# Mutating a nanobody against PhoB

Target, the phosphate regulon transcriptional regulatory protein PhoB from Eubacteriales: MVGMQAIPLSEKEFGVLYLLYTHPDVPFTKEQIYEAVWRAPSNHCLHAVENTVFQIRRRLRPHAGGHDFIRTVVGLGYQFNPG

Starting nanobody, numbered sequentially along the chain rather than by an antibody scheme: QVQLVESGGGPVEAGGSLRLSCAASGRTDSIQAMAWFRQAPGKEREFLSVLLWKIGVLSIADSVKGRFTMSRDPAKITVYLQMNGLKPEDTAVYYCAATTRRPLPRLTGVSDADDWGQGTQVTVSS

Predicted complex (target, then binder):
């Protein structure tokens, strides 16, 4: 985020980013993200988290000079990437 | 502790516009998110919008999407709520809120904000 422009996200997109942003030292599993943001057991609906992260990345990257605020942690899930 | 001061409320005719401001002071380096809520007479406080301070992303409640927008001015440590197409049902006290370093996991709950402004009255007449 470099300019004054605020970038709207959906409720779930905002929730995922907010979870990671406020706990930047914690790599979260997809299950943990689902349960925290959807407030329900994941029941193996992990594609919802993956799709949400995809949309966050797509919406933010043009406004962040190509920086990705979400790091994929291979074999685990996602973590906030401050840059 | 963050101090929040809302302004810009007042009477307005239906269909009109207002821009609310909320200036933050005090321990502003600790702000994680800032938000707008409103409370109409006899109703519970309603979430309107929230913005992540350092990265400038936001979410707006479906009930006001398309009519209300939120923005910020980092130099003034101020957030704004632009309200267009106002209706009598938008009559309420509008509150600014902030969360700091350890926000609760519930992003939209009233109890999750650490600091609140005193509110500014918006009254929409027909």
């Amino acid at each position: 985020m470099v300019g004054m422009q605020a970038i709207p996200l959906s409720e779930k997109e905002f929730g995922v980013l907010y979870l990671l942003y406020t706990h930047p030292d914690v790599p979260f599993t997809k299950e943990q993200i689902y349960e925290a943001v959807w407030r329900a057991p994941s029941n193996h609906c992990l594609h919802a988290v993956e799709n949400t992260v995809f949309q966050i990345r797509r919406r933010l990257r043009p406004h962040a000079g190509g920086h990705d605020f979400i790091r994929t942690v291979v074999g685990l899930g996602y973590q906030f990437n401050p840059g | 502790q963050v101090q929040l001061v809302e302004s810009g409320g007042g009477p307005v005719e239906a269909g009109g516009s207002l821009r609310l401001s909320c200036a933050a002071s005090g321990r502003t380096d600790s702000i994680q998110a800032m938000a707008w809520f409103r409370q109409a007479p006899g109703k519970e406080r309603e979430f309107l919008s929230v913005l992540l301070w350092k990265i400038g992303v936001l979410s707006i409640a479906d009930s006001v999407k398309g009519r209300f927008t939120m923005s910020r001015d980092p130099a003034k440590i101020t957030v704004y709520l632009q309200m267009n197409g106002l209706k009598p049902e938008d009559t309420a006290v509008y509150y600014c809120a902030a969360t700091t370093r350890r926000p609760l996991p519930r992003l939209t709950g009233v109890s999750d904000a650490d600091d609140w402004g005193q509110g500014t009255q918006v009254t929409v007449s027909s």

All structures and outcomes below were computational predictions, and none was confirmed by experiment.

## 1. L104R

L104R, in the binder's CDR3, ranked about level with the starting design. The leucine had only grazed target Y18, and the arginine made no consistent contact. With little to lose at this position and no partner for the new charge, the mutation appeared to leave the interface much as it was. The starting design remained the parent.

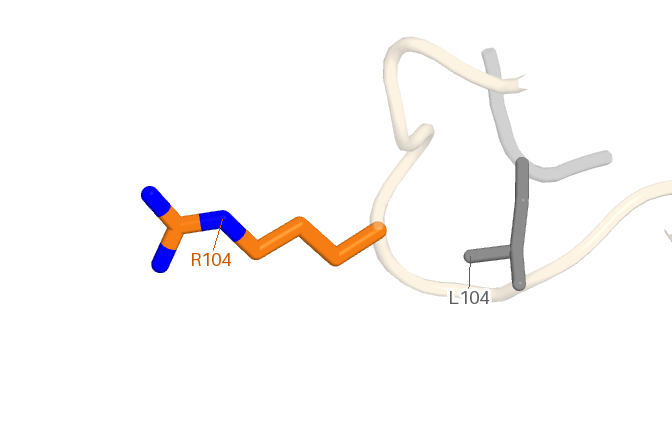
L104R, with the old binder laid onto the new pose and no target residue near enough to draw; in close-ups the old side chain is gray, the new one orange and target residues blue. Only one of the repeated predictions is pictured each time, with dashes for its possible hydrogen bonds; the text goes by what most predictions agree on, which may be fewer bonds.

## 2. L52E

The CDR2 mutation L52E was computed to be neutral and was not kept. Binder L52 had rested against a largely hydrophobic helical patch formed by target F14, L17, Y18 and Y21. Glutamate lost L17 but stayed against the three aromatic residues and formed a hydrogen bond to Y21.

Elsewhere, binder A33, L51 and R102 picked up target Y18, A6 and T22, respectively, while binder V57 lost target L60. The hydrogen bond and added contacts may have offset the cost of placing a charge on this patch.

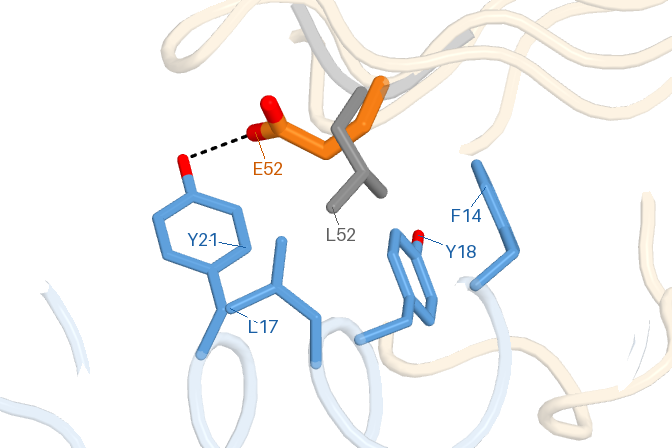
L52E, shown with target F14, L17, Y18 and Y21.

## 3. L52M

L52M ranked better than the parent and was carried forward. Methionine touched the same four target residues as leucine: F14, L17, Y18 and Y21. The differences lay around it, where binder A33 gained target Y18, binder R102 gained target H23, and binder P105 gained target V37. Binder I55 and V57 lost target L17 and F14, respectively.

Methionine is hydrophobic like leucine, but unbranched and more flexible. It may have fitted the patch in a way that let the neighboring loops settle more favorably.

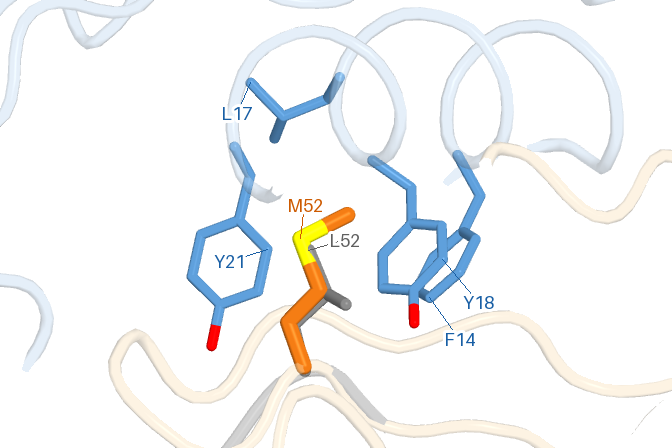
L52M, shown with target F14, L17, Y18 and Y21.

## 4. R102N

R102N, in CDR3, left the ranking essentially unchanged, and the L52M design stayed the parent. The arginine had lain against target H23, whereas the shorter asparagine found no lasting partner. The contact with H23 therefore seemed to contribute little.

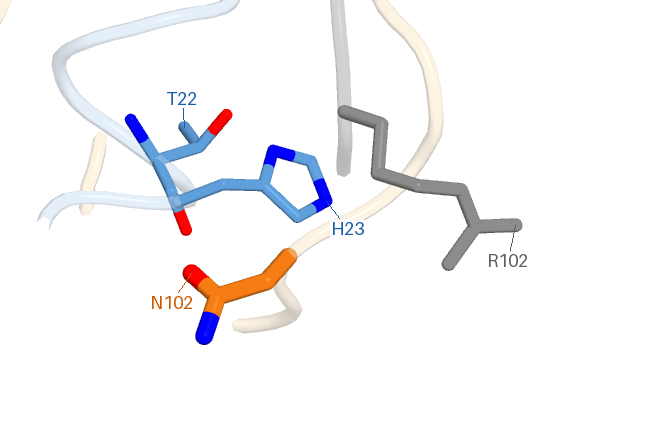
R102N, with the old binder laid onto the new pose, shown with target T22 and H23.

## 5. I31N

The variant with I31N in CDR1 ranked alongside the parent and was set aside. Isoleucine had made no stable contact, and asparagine only brushed target Y21. Binder R102 also lost target H23. Position 31 appeared too peripheral for a switch from hydrophobic to polar to matter.

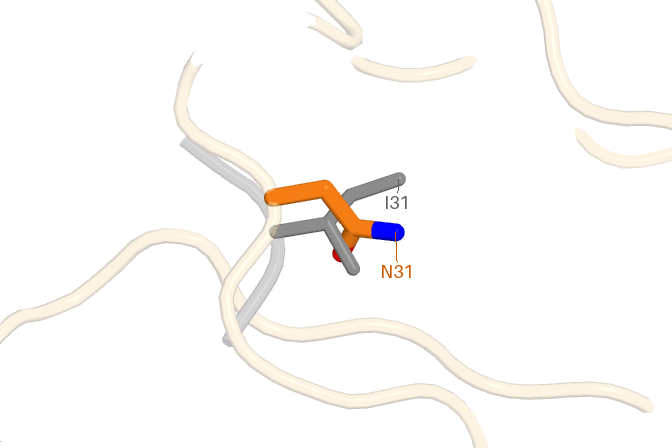
I31N, with no target residue near enough to draw.

## 6. K54R

K54R, in CDR2, was computed to be neither favorable nor unfavorable, so lysine was retained. Both residues leaned on target Y21 and made a backbone hydrogen bond to it, as might be expected from an exchange of two long, basic side chains.

In CDR3, binder R106 gained a salt bridge with target E11 but also approached the like charge of target K12. Binder R102 and P105 lost target H23 and V37, respectively. These shifts may have roughly cancelled.

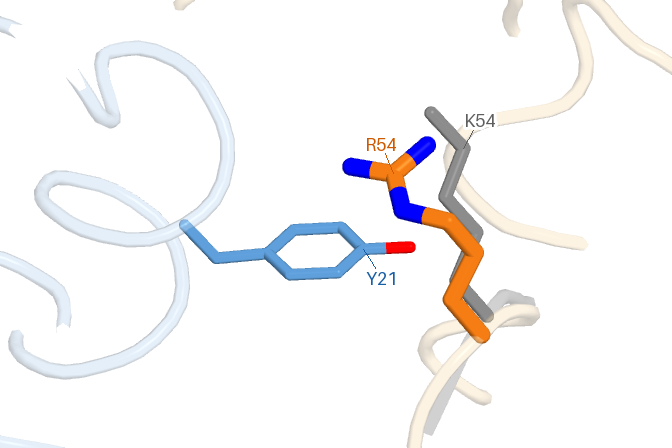
K54R, shown with target Y21.

## 7. M52R

M52R ranked far worse than the parent and was discarded. Methionine had been seated among target F14, L17, Y18 and Y21, but with arginine the binder could not be placed reliably, leaving no new contacts to interpret.

A long, positively charged side chain probably fitted this patch poorly. Charge alone was not a sufficient explanation, because glutamate had been about as acceptable as leucine here. The size of arginine or the sign of its charge may have made the difference.

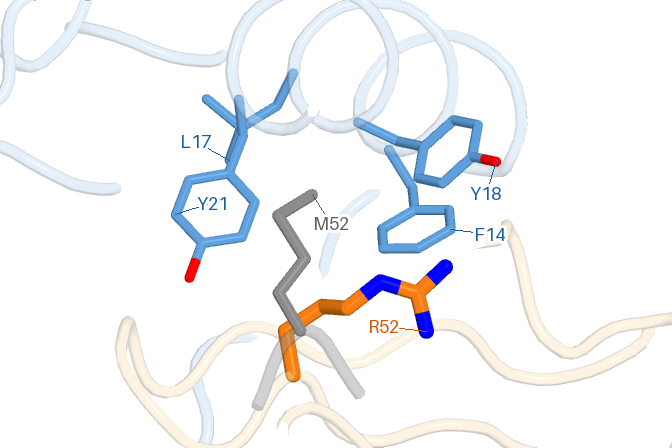
M52R, shown with target F14, L17, Y18 and Y21.

## 8. G56R

G56R, in CDR2, was computed to be unfavorable, and the parent kept its glycine. The main-chain hydrogen bond between this position and target I7 survived, and arginine added contacts with target M4 and A6. Binder V57 also regained target F14, but binder K54 lost its backbone hydrogen bond to target Y21.

Glycine permits backbone shapes that other residues adopt less easily. A large side chain may have strained or shifted the loop, at a cost that the extra packing did not repay.

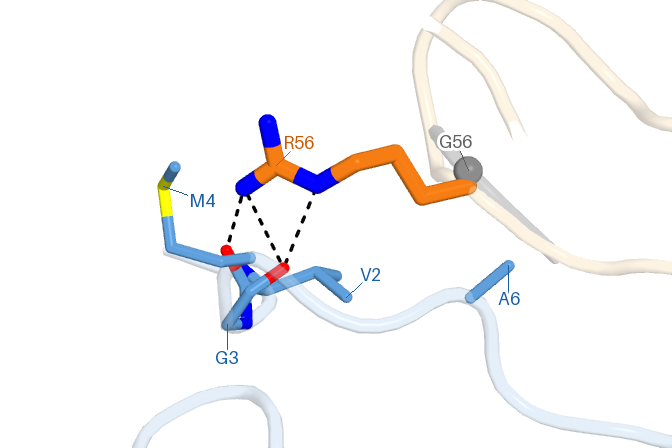
G56R, shown with target V2, G3, M4 and A6.

## 9. L107F

With L107F in CDR3, the design ranked better, making L52M+L107F the new parent. Although L107 had touched target F14, G15 and Y18 in the starting design, it had no consistent contact in the L52M background. Phenylalanine reached target Y18. Binder R106 also gained a hydrogen bond to the backbone of target V37, while binder R102 lost target H23.

The larger aromatic side chain plausibly spanned a gap that leucine no longer filled, reconnecting this part of CDR3 with the target helix.

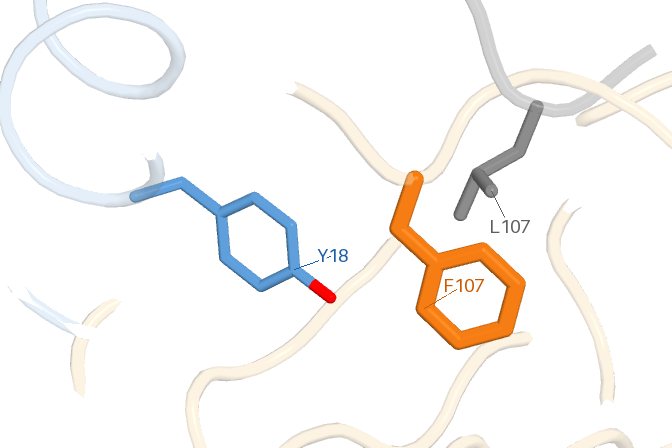
L107F, with the old binder laid onto the new pose, shown with target Y18.

## 10. P105S

P105S, also in CDR3, made no appreciable difference to the ranking and was not adopted. Proline had sat against target A36, whereas serine made only glancing contact with target Y18 and R39. Binder R102 gained a backbone hydrogen bond to target H23. Either the proline ring contributed little, or that bond made up for its loss.

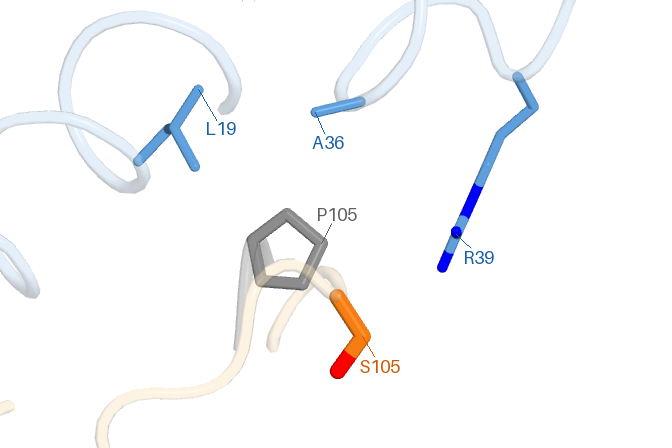
P105S, shown with target L19, A36 and R39.

## 11. S59F

The CDR2 mutation S59F ranked far better, and the parent became L52M+S59F+L107F. Serine had touched only target F14, while phenylalanine covered target S10, E11 and F14. Binder F107 also extended its contacts to target E11, F14 and G15, although binder R106 lost its hydrogen bond to the backbone of target V37.

The two binder phenylalanines now shared target E11 and F14. The large gain probably reflected both the surface covered by the new ring and the closer seating of F107, which joined CDR2 and CDR3 into one nonpolar face against the helix.

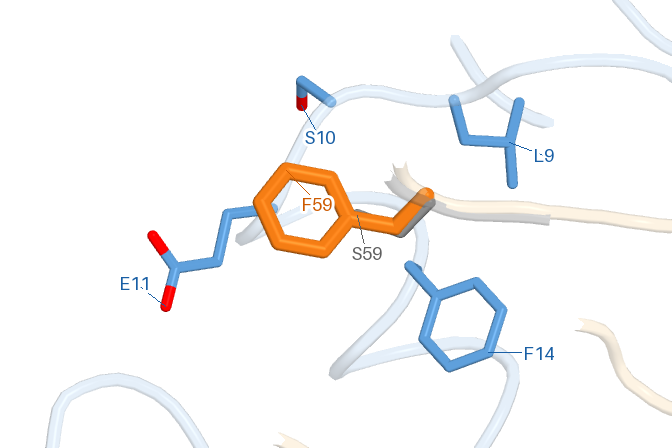
S59F, shown with target L9, S10, E11 and F14.

## 12. F107L

The reversion F107L was computed to be unfavorable and was dropped. Phenylalanine had lain across target E11, F14, G15 and Y18, and leucine held none of these contacts steadily. This suggested that F59 had not made the ring at 107 redundant, and that hydrophobicity without the same reach was insufficient.

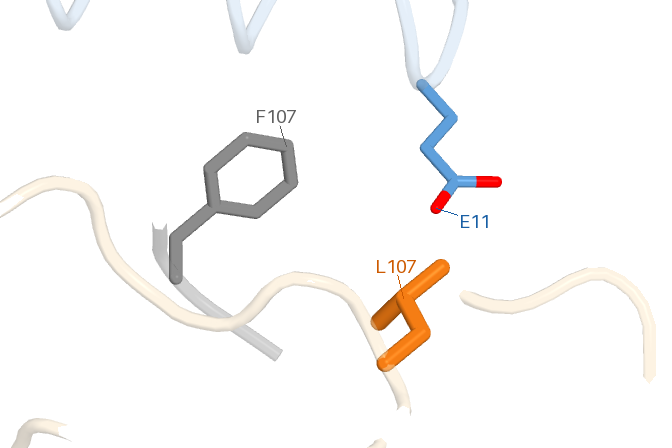
F107L, with the old binder laid onto the new pose, shown with target E11.

## 13. F107D

F107D ranked worse, leaving the parent unchanged. Aspartate gave up all four contacts of the phenylalanine. Binder R102 and P103 gained target T22, and binder P105 lost target L19.

A short, charged side chain was probably a poor replacement for a broad nonpolar ring. Repulsion from target E11 was conceivable, but the result with uncharged leucine suggested that lost packing was explanation enough.

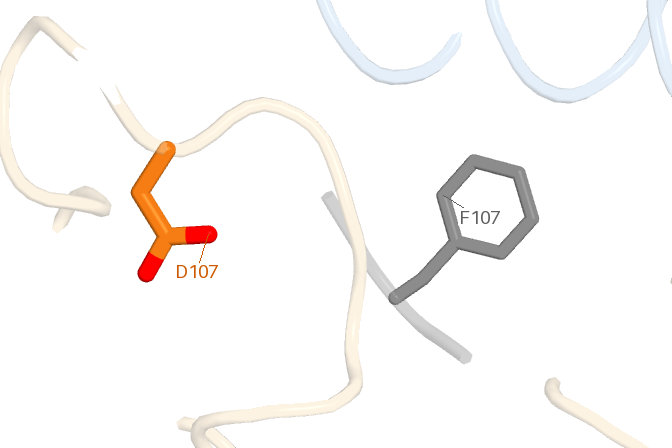
F107D, with the old binder laid onto the new pose and no target residue near enough to draw.

## 14. F107Y

F107Y was computed to be unfavorable, so phenylalanine stayed. Tyrosine preserved the contacts with target E11 and F14 but lost those with G15 and Y18. Its added hydroxyl needs both room and a polar partner, and may have displaced the ring from its seat on the helix. Aromatic character alone did not seem to satisfy this position.

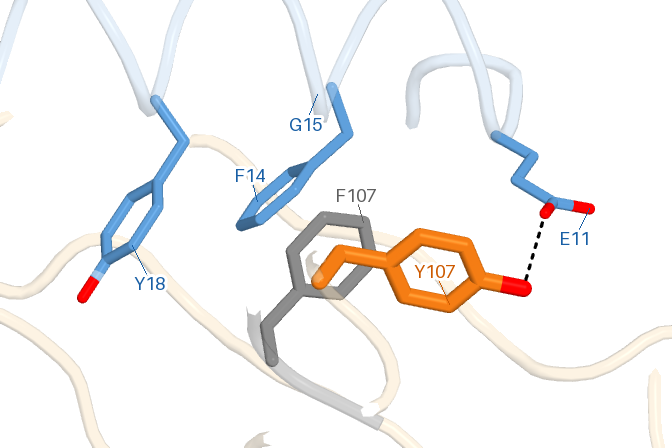
F107Y, shown with target E11, F14, G15 and Y18.

## 15. P103A

P103A, in CDR3, ranked about the same as the parent and was not carried forward. Proline had only skimmed target H23, and alanine touched target T22 and H23 just as lightly. The loop apparently did not depend on the rigidity of proline here.

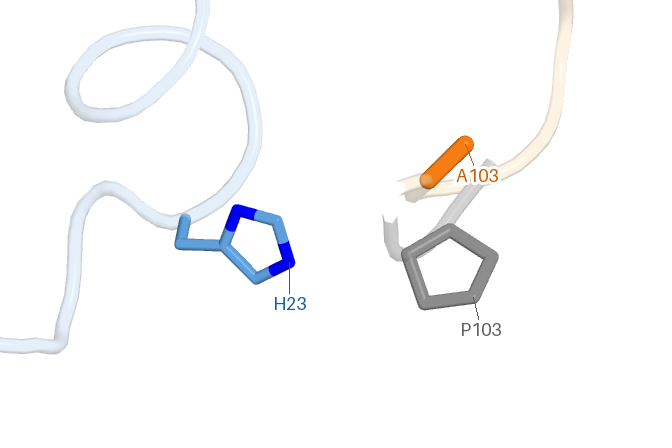
P103A, shown with target H23.

## 16. P103T

P103T was computed to be neutral, and proline was retained. Threonine replaced the faint contact with target H23 with faint contacts to T22 and H23. Tolerance of a cyclic, a small and a branched polar residue suggested that this side chain carried little of the interface.

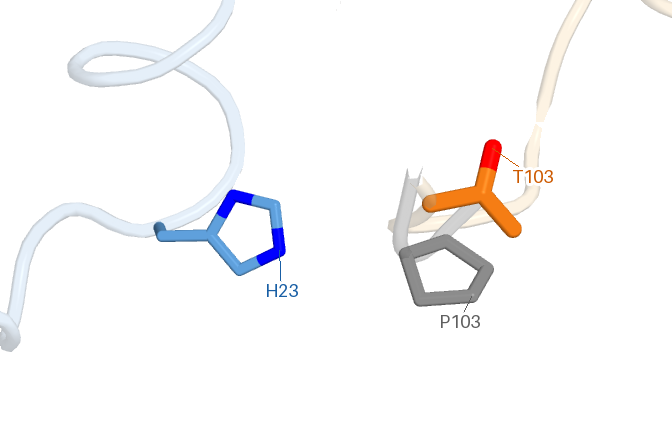
P103T, shown with target H23.

## The final design

The best design was L52M+S59F+L107F. It ranked far better than the starting nanobody, and its interface was predicted with confidence.

Final sequence: QVQLVESGGGPVEAGGSLRLSCAASGRTDSIQAMAWFRQAPGKEREFLSVLMWKIGVLFIADSVKGRFTMSRDPAKITVYLQMNGLKPEDTAVYYCAATTRRPLPRFTGVSDADDWGQGTQVTVSS

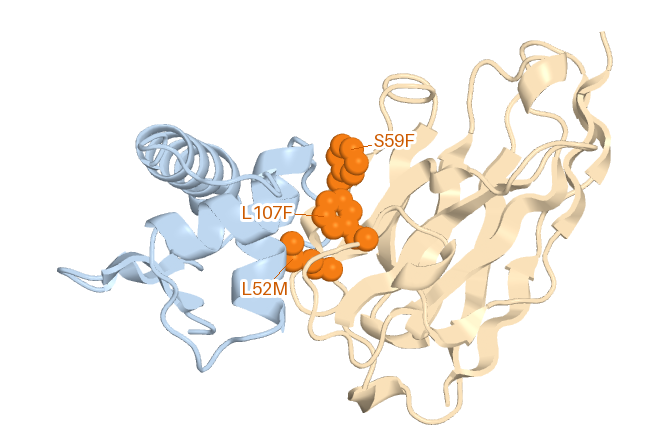
The whole final complex, with the target pale blue, the binder pale orange and the mutated side chains M52, F59 and F107 as orange spheres.

## What this target wanted from a binder

The predictions favored nonpolar coverage of the target's helical face from E11 to Y21. On the binder, this meant flexible methionine at 52, against target F14, L17, Y18 and Y21, and phenylalanines at 59 and 107. All three met target F14, as did binder V50, and the ring at 59 gave the largest computed gain.

The favored design also kept CDR2 paired with the target backbone, through binder G56 to target I7 and binder L58 to target I7 and L9. Binder Q32 and K54 made backbone hydrogen bonds to target Y21. The hydrophobic binder residue I55 met target Y21, F69 and F80, and binder V57 met target L9, L17 and L60, although neither was tested by mutation.

The predictions disfavored arginine at binder position 52 most strongly, and also arginine in place of G56 and leucine, aspartate or tyrosine in place of F107. The mutations tried at binder positions 31, 54 and 102 to 105 made little difference. Predicted binding improved with well-fitted hydrophobic side chains on the helix, and none of the added charges improved it.